Mutating a minibinder against a Streptomyces nuclease domain

The target is a NucA/NucB deoxyribonuclease domain-containing protein from Streptomyces.

Target sequence: MRLPGFAPTFSLSHTDPKVNESATHIADAQRAITGHPGASTPLHRITDERTISKHRSAMCGRSHAPSGKDCDEYPFAATKEGGNPRRGSIRVISAGDNRTADALLGSCYKSQRVLNSDAYYVHIK

Starting minibinder: MVEARVREEDGRVRVTLTNAEIASATYDDELEVAHVEAPRGTSGRAFEIEGPVRRMRLVEATDDAVVFEVEVDDPEIREVPPSLA

Folding the sequences together gives this model.
Amino acid sequence: MRLPGFAPTFSLSHTDPKVNESATHIADAQRAITGHPGASTPLHRITDERTISKHRSAMCGRSHAPSGKDCDEYPFAATKEGGNPRRGSIRVISAGDNRTADALLGSCYKSQRVLNSDAYYVHIK
Amino acid sequence: MVEARVREEDGRVRVTLTNAEIASATYDDELEVAHVEAPRGTSGRAFEIEGPVRRMRLVEATDDAVVFEVEVDDPEIREVPPSLA
């Protein structure tokens, strides 16, 4: 159980060329969406693969296969807040950037012990 | 230069963006405005689709074009200045 007011933060840098497209998308989405999800209000991780797949399909579809590009979603598909067709952001970004950011998120979940249903924040620096 | 086509048909708005480096769509049902854009400085294109959107999704992303679809009845659609890219 995680104590209130002690939720981990996943951070990305918009000046890091490996993830700058992902970081920029997240910052833009946090600014544009009411409640500033991940910044002012926490996201909640989900681990159920079927639910994550449903969230991704709702926003990005499933047959999309652009050359060198990925469909990026915010809030992330692996969150309770993700996959909402009436509140969210989609951006087509380079696949390498997207995969690097996803790997860093996974590392954050592991190192900061963010478990299923745990709250966390996303900070773009 | 970003090329854009906007088609409204049968409760759907399709925005096709070609020659785009980045393309995005954002919707917030509290504001009832979908913002669809391909920023590229002053050469970018952006559109607002005002209405109660039921669903917004990416329907195609290829080397040639990115297509977003917004399911909405009787929307107001306008081209707006693109955001910073």

Every structure and every effect on binding described here is a computed prediction, not a measurement.

Q: What does Glu21Val+Ile22Met+Val53Asn do to the starting binder?

A: The variant ranks lower, so the starting design remains the template, the best design so far on which each variant is built. All three positions lie in binder loops. Val21 loses the backbone hydrogen bond Glu21 makes to target Lys69, Met22 rests on target Arg91 as isoleucine does, and position 53 stays at the fringe. The lost bond may contribute, but no mutation is tested alone.

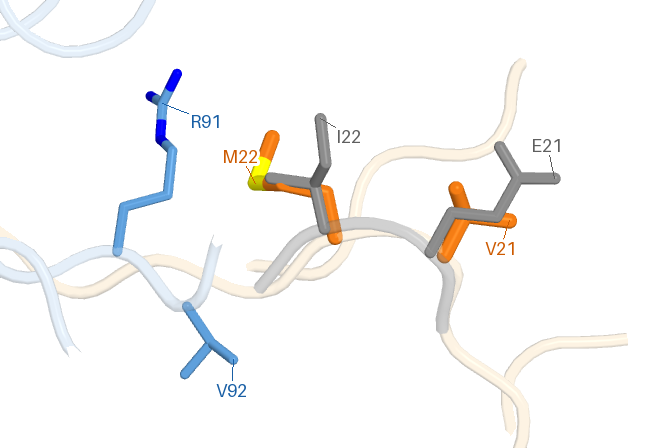
Ile22Met and Glu21Val near target Arg91 and Val92, with old side chains in gray, new ones in orange and target residues in blue. Throughout, dashed lines are the polar contacts of just the one model drawn; a bond that most other predictions lack is treated as absent in the text.

Q: How does Ala25Thr+Asp29Glu+Asp63Thr fare?

A: Predicted affinity falls sharply. Thr25, in the binder's third strand, keeps its backbone bond to target Ile90 and now presses against that residue. In the loops, Glu29 retains salt bridges to target Arg86 and Arg87, and Thr63 gives up a faint contact. Meanwhile binder Met56 and Arg57 lose their packing on target Ile90 and Met59, so the branched threonine may be crowding this patch.

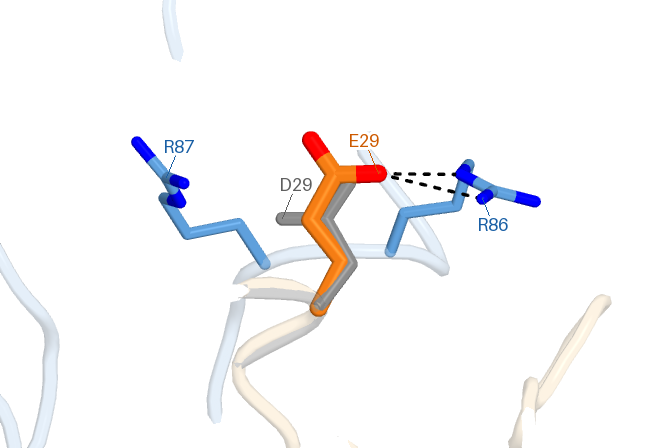
Asp29Glu beside target Arg86 and Arg87.

Q: What about Asp63Leu on its own?

A: The ranking is essentially unchanged, and the template stays. The loop aspartate only grazes target Ser67, whereas leucine lies against target Pro66. An added nonpolar contact does not always bring a predicted gain.

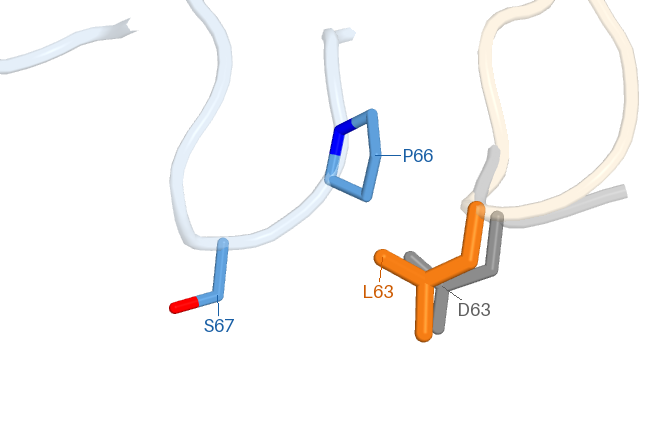
Asp63Leu near target Pro66 and Ser67.

Q: What happens with Arg57Lys, in the binder's sixth strand?

A: Predicted affinity holds about level, and the mutation is not kept. Both side chains are long and positively charged, and both lean on target Met59.

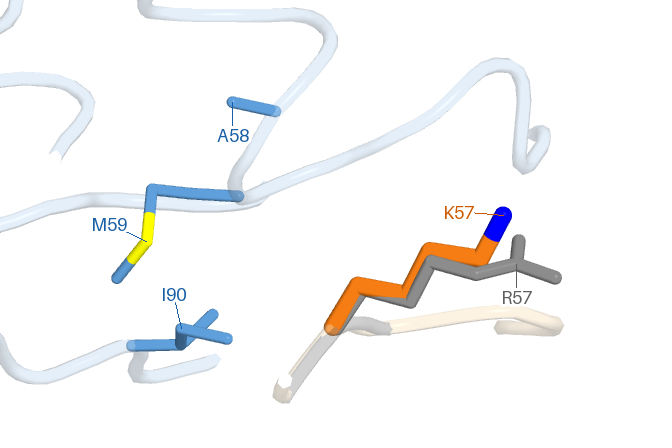
Arg57Lys with target Ala58, Met59 and Ile90.

Q: How does Glu3Arg+Ile22Thr+Arg57Val compare?

A: It outperforms the template in silico and replaces it. Thr22 trades isoleucine's packing on target Arg91 for a hydrogen bond to the backbone of target Val92. Val57, a residue type well suited to strands, keeps the contact with target Met59. Position 3, in the first strand, has no lasting contact either way, and binder Arg55 stops packing against target Pro85. Positions 22 and 57 are the likelier contributors, though their effects cannot be separated.

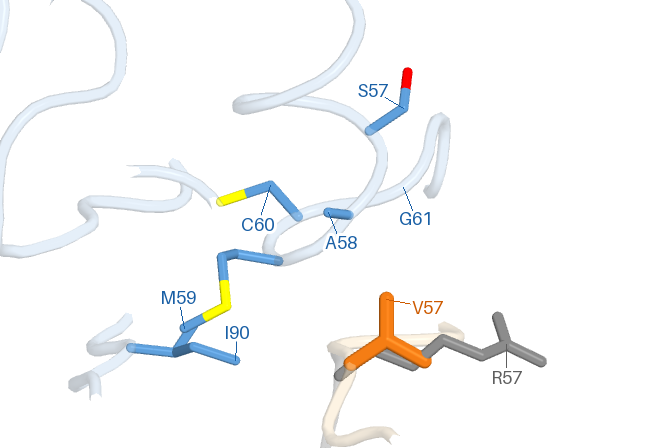
Arg57Val with target Ala58, Met59, Cys60 and Ile90.

Q: What does Asp63Glu do to this template?

A: The calculation has no real preference, so Asp63 stays. The aspartate skims target Pro66 and Ser67, and the longer glutamate skims only Pro66.

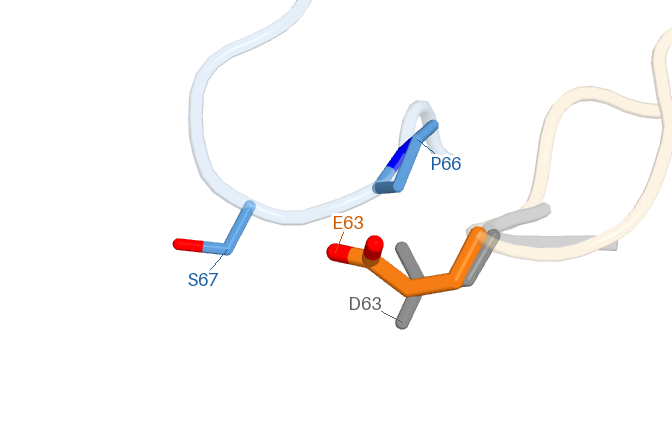
Asp63Glu near target Pro66 and Ser67.

Q: Where does Glu21Val+Arg54Gln+Glu60Met rank?

A: It ranks lower and is set aside. Val21 gains a backbone hydrogen bond to target Lys69, which Glu21 hardly reaches in this template. In the sixth strand, position 54 still brushes target Pro85, and Met60 loses a marginal contact with target Ser63. These small changes do not explain the decline. Variants carrying Val21 rank lower with or without the Lys69 bond, so that bond is a poor guide.

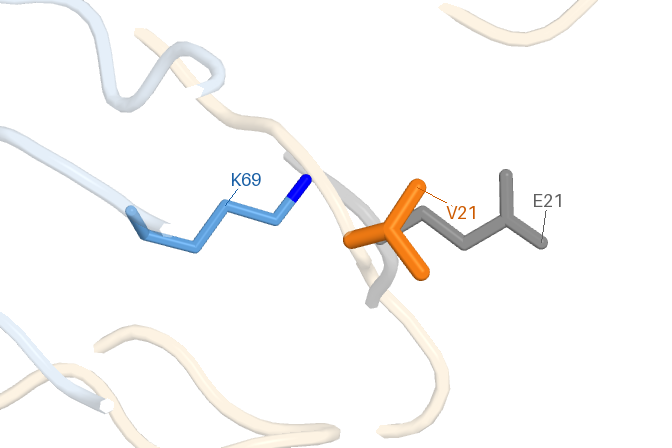
Glu21Val beside target Lys69.

Q: What is the effect of Asp28Glu, in the third strand?

A: The modelled interface deteriorates badly. Binder Asp28 nestles against target Thr34, hydrogen bonds to its side chain and backbone, and forms a salt bridge with target Arg87. Glutamate loses all of this, merely grazing target Ala32 and Arg86, and binder Glu30 loses its own bridge to Arg87. Since the charge is the same, the site appears to depend on aspartate's shorter reach.

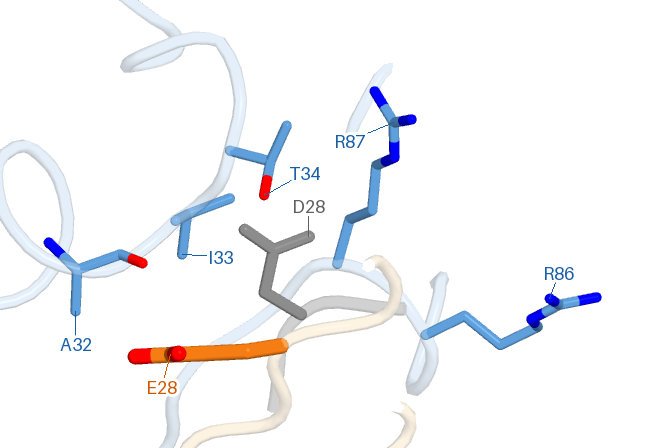
Asp28Glu with target Ala32, Thr34, Arg86 and Arg87.

Q: What comes of Asp28Asn+Val53Tyr+Phe68Asn?

A: The calculation strongly disfavors it and cannot place the binder reliably. Asn28 removes the charge that pairs with target Arg87, and Asn68 puts a small polar group where phenylalanine meets target Ile90. Either could be costly, as could the bulk of Tyr53 at the interface's edge.

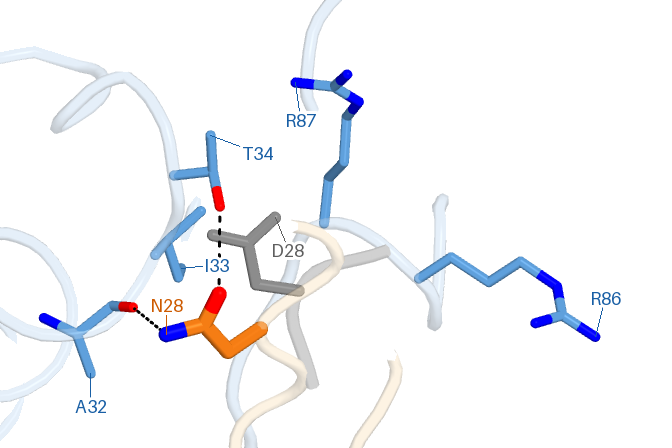
Asp28Asn with target Thr34 and Arg87.

Q: And Glu21Leu+Asp28Glu+Glu30Leu?

A: This variant ranks far lower, with no dependable model of the complex. It includes Asp28Glu, which is damaging alone, and Leu30 cannot make the salt bridge that binder Glu30 offers target Arg87. Disruption of this polar patch is a plausible cause.

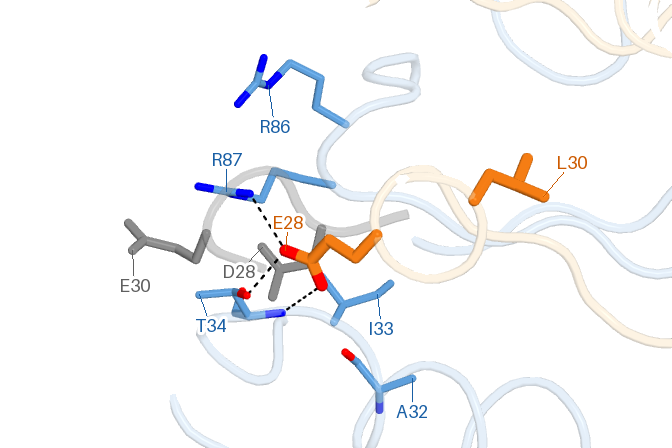
Asp28Glu and Glu30Leu with target Thr34, Arg86 and Arg87.

Q: How does Tyr27Leu, in the third strand, perform?

A: Predicted affinity falls, and Tyr27 stays. Leucine preserves both the backbone bond to target Gly88 and the packing against target Arg86. The differences lie elsewhere: binder Arg55 and Met56 gain contacts with target Pro85, while binder Asp28 and Val57 lose packing on target Thr34 and Met59. The aromatic ring may help seat the binder so that those neighboring contacts form.

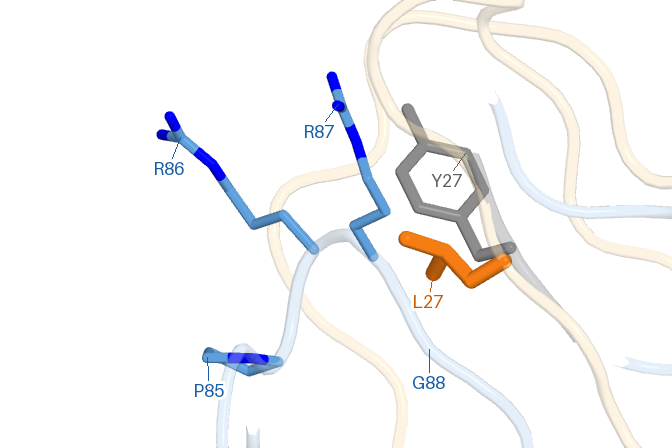
Tyr27Leu with target Pro85, Arg86, Arg87 and Gly88.

Q: What does Ala61Glu do in the sixth strand?

A: It underperforms in silico by a wide margin. Alanine sits against target Ala65 and shares a backbone hydrogen bond with it. Glutamate contacts target Ala65 and Pro66 but lacks that bond. A likely cost is placing a charge against nonpolar residues with no partner to offset it.

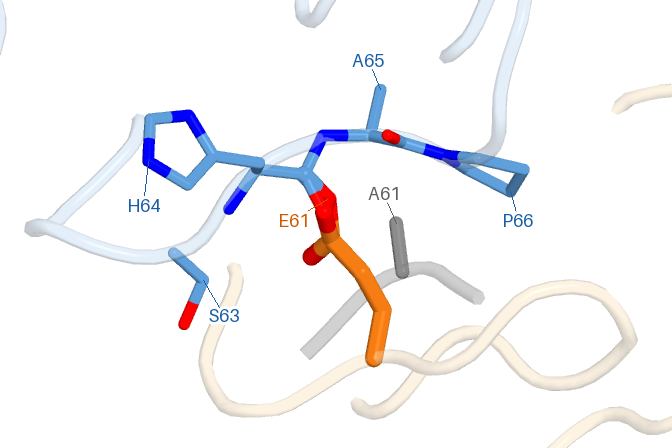
Ala61Glu with target Ser63, His64, Ala65 and Pro66.

Q: What about Phe68Leu, in the seventh strand?

A: Predicted affinity drops steeply. Leucine still reaches target Ile90, as phenylalanine does, but binder Met56 no longer packs there. The larger ring probably supports a hydrophobic cluster around Ile90 that leucine cannot fill.

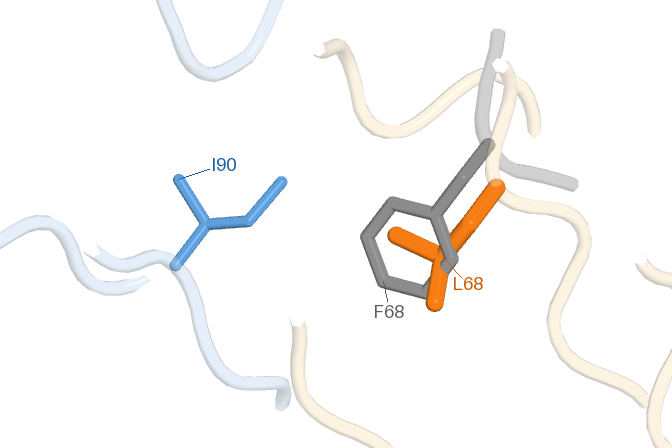
Phe68Leu beside target Ile90.

Q: How does Thr22Ile+Ser24Thr+Glu30Asp turn out?

A: It is disfavored by the calculation and dropped. Ile22 returns to packing on target Arg91 and gives up the hydrogen bond to target Val92. Thr24 keeps serine's contact with target Arg91 and adds hydrogen bonds to it and to the backbone of target Ile90, while Asp30 retains glutamate's contacts. The decline fits a useful role for Thr22, without isolating it, and shows that extra hydrogen bonds need not improve a design.

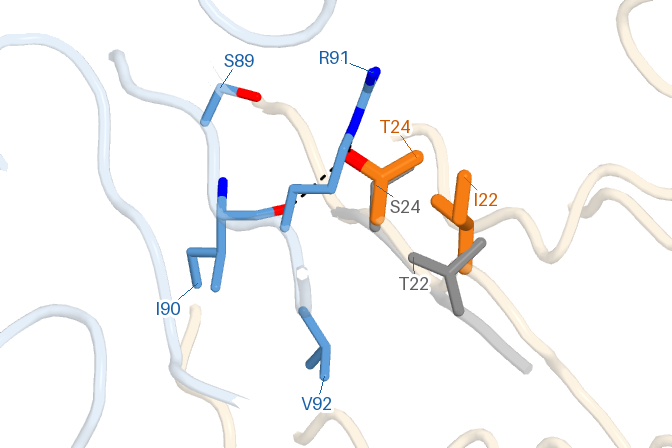
Ser24Thr and Thr22Ile along target Ser89, Ile90, Arg91 and Val92.

Q: What is the effect of Ala61Leu?

A: The modelled interface improves, and this variant becomes the template. Where alanine contacts only target Ala65, leucine spreads across target Ala65, Pro66, Lys69 and Val92. Binder Val57 and Leu58 also gain packing on target Ala58 and Ile90, respectively. Like glutamate, leucine lacks alanine's backbone bond, which suggests that side-chain chemistry separates the two outcomes: this surface seems to reward nonpolar bulk.

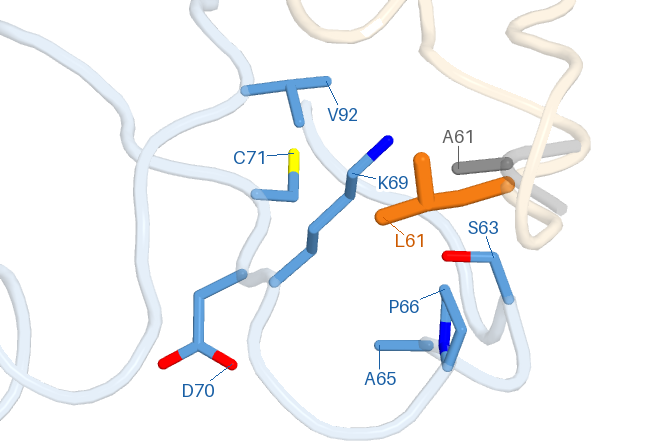
Ala61Leu with target Ala65, Pro66, Lys69 and Val92.

Q: How does Asp63Glu behave with Leu61 in place?

A: It ranks about the same and is not adopted. Aspartate lightly touches target Pro66 and Lys69, and glutamate only Lys69. Neither forms a salt bridge with the lysine, consistent with a peripheral position.

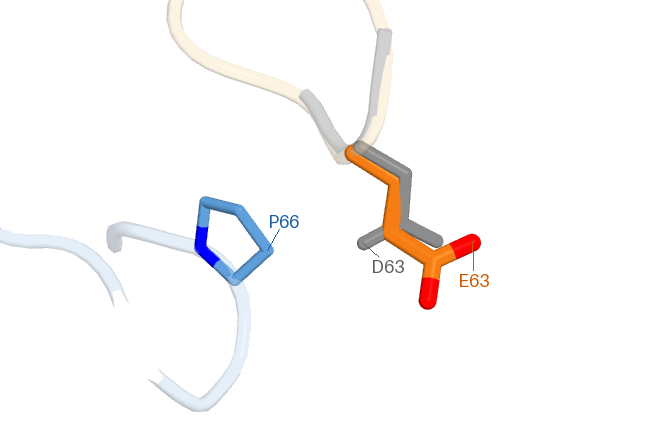
Asp63Glu near target Pro66.

Q: What happens with Ala25Ser+Val57Ile+Glu60Arg?

A: The variant ranks far lower, and its position on the target becomes uncertain. In the template, Ala25 pairs with the backbone of target Ile90, Val57 fits against target Ala58, Met59 and Cys60, and Glu60 just reaches target Ser63. Added polarity, added bulk or the reversed charge could be responsible, but there are no trustworthy new contacts to decide among them.

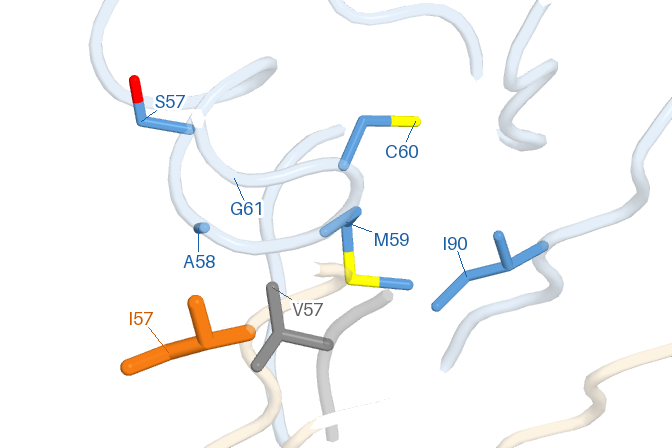
Val57Ile, with the variant laid onto the template's pose, near target Ala58, Met59 and Cys60.

Q: Where does Tyr27Glu+Asp28Met+Asp63Gly land?

A: It greatly underperforms in silico and yields no reliable bound arrangement. Methionine cannot reproduce binder Asp28's polar bonds to target Thr34 and Arg87, and Glu27 removes the ring beside target Arg86. These two are likelier causes than Gly63, since single substitutions at that position make little difference.

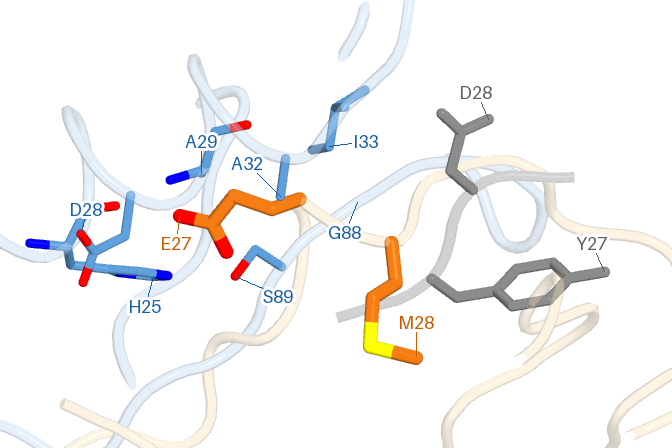
Binder mutations Asp28Met and Tyr27Glu, with the variant laid onto the template's pose, near target Ala32, Ile33, Gly88 and Ser89.

Q: What does Tyr27Asp do by itself?

A: The modelled interface deteriorates severely, and the template is retained. Aspartate forms salt bridges with target Arg86 and Arg87 and backbone bonds with target Thr34 and Arg86, but the binder shifts and tyrosine's bond to target Gly88 disappears. Binder Thr22 and Ala23 lose their bonds to target Val92, and binder Ser24 leaves target Arg91. The new charge pairs seem to come at the expense of the strand pairing.

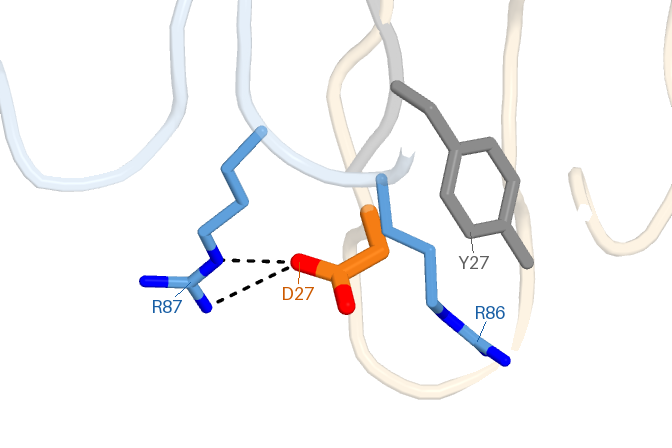
Tyr27Asp, with the old binder laid onto the new pose, beside target Arg86 and Arg87.

The best design overall carries Glu3Arg+Ile22Thr+Arg57Val+Ala61Leu. It ranks far higher than the starting design, and its interface is predicted with confidence.

Final sequence: MVRARVREEDGRVRVTLTNAETASATYDDELEVAHVEAPRGTSGRAFEIEGPVRRMVLVELTDDAVVFEVEVDDPEIREVPPSLA

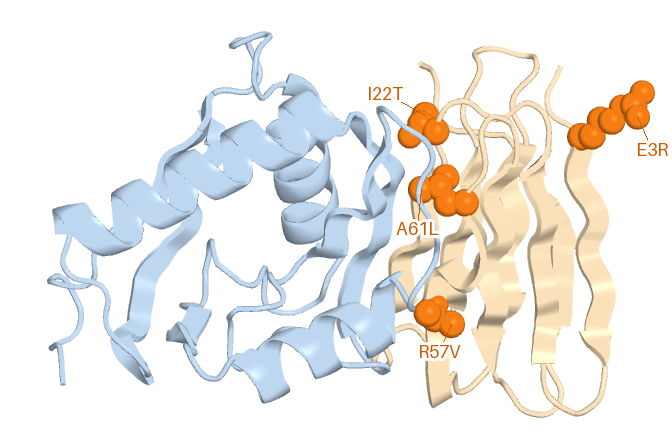
The final complex, with the target in pale blue, the binder in pale orange and the side chains that differ from the start as orange spheres.

The predictions favor a binder that lays a strand along target Gly88 to Val92, held by backbone hydrogen bonds from binder Ala23, Ala25 and Tyr27. Between them, binder Ser24 and Thr26 meet target Arg91 and Ser89. Tyrosine at 27 is preferred to leucine and strongly preferred to aspartate. Alanine at 25 and a hydrogen-bonding threonine at 22 also look worth keeping, although that evidence comes only from combined mutations.

At one end of this strand, the calculation favors acidic residues at binder positions 28 to 30, facing target Thr34, Arg86 and Arg87. Position 28 appears to need aspartate specifically, since even glutamate loses the network there.

The rest of the modelled interface is largely nonpolar. Binder Met56, Leu58 and Phe68 gather around target Ile90, with the aromatic ring much preferred to leucine at 68. Binder Val57 covers target Ala58 to Cys60, binder Leu58 adds a backbone bond to target Met59, and binder Val66 meets target Val92. Leucine at 61, against target Ala65, Pro66, Lys69 and Val92, gives the one predicted gain traceable to a single mutation, while nearby binder position 63 accepts aspartate, glutamate or leucine about equally.

The changes to avoid, by these predictions, are an acidic side chain at binder position 27 or 61, a smaller one at 68, and replacing Asp28. A new contact should always be weighed against what the rest of the interface loses when it forms.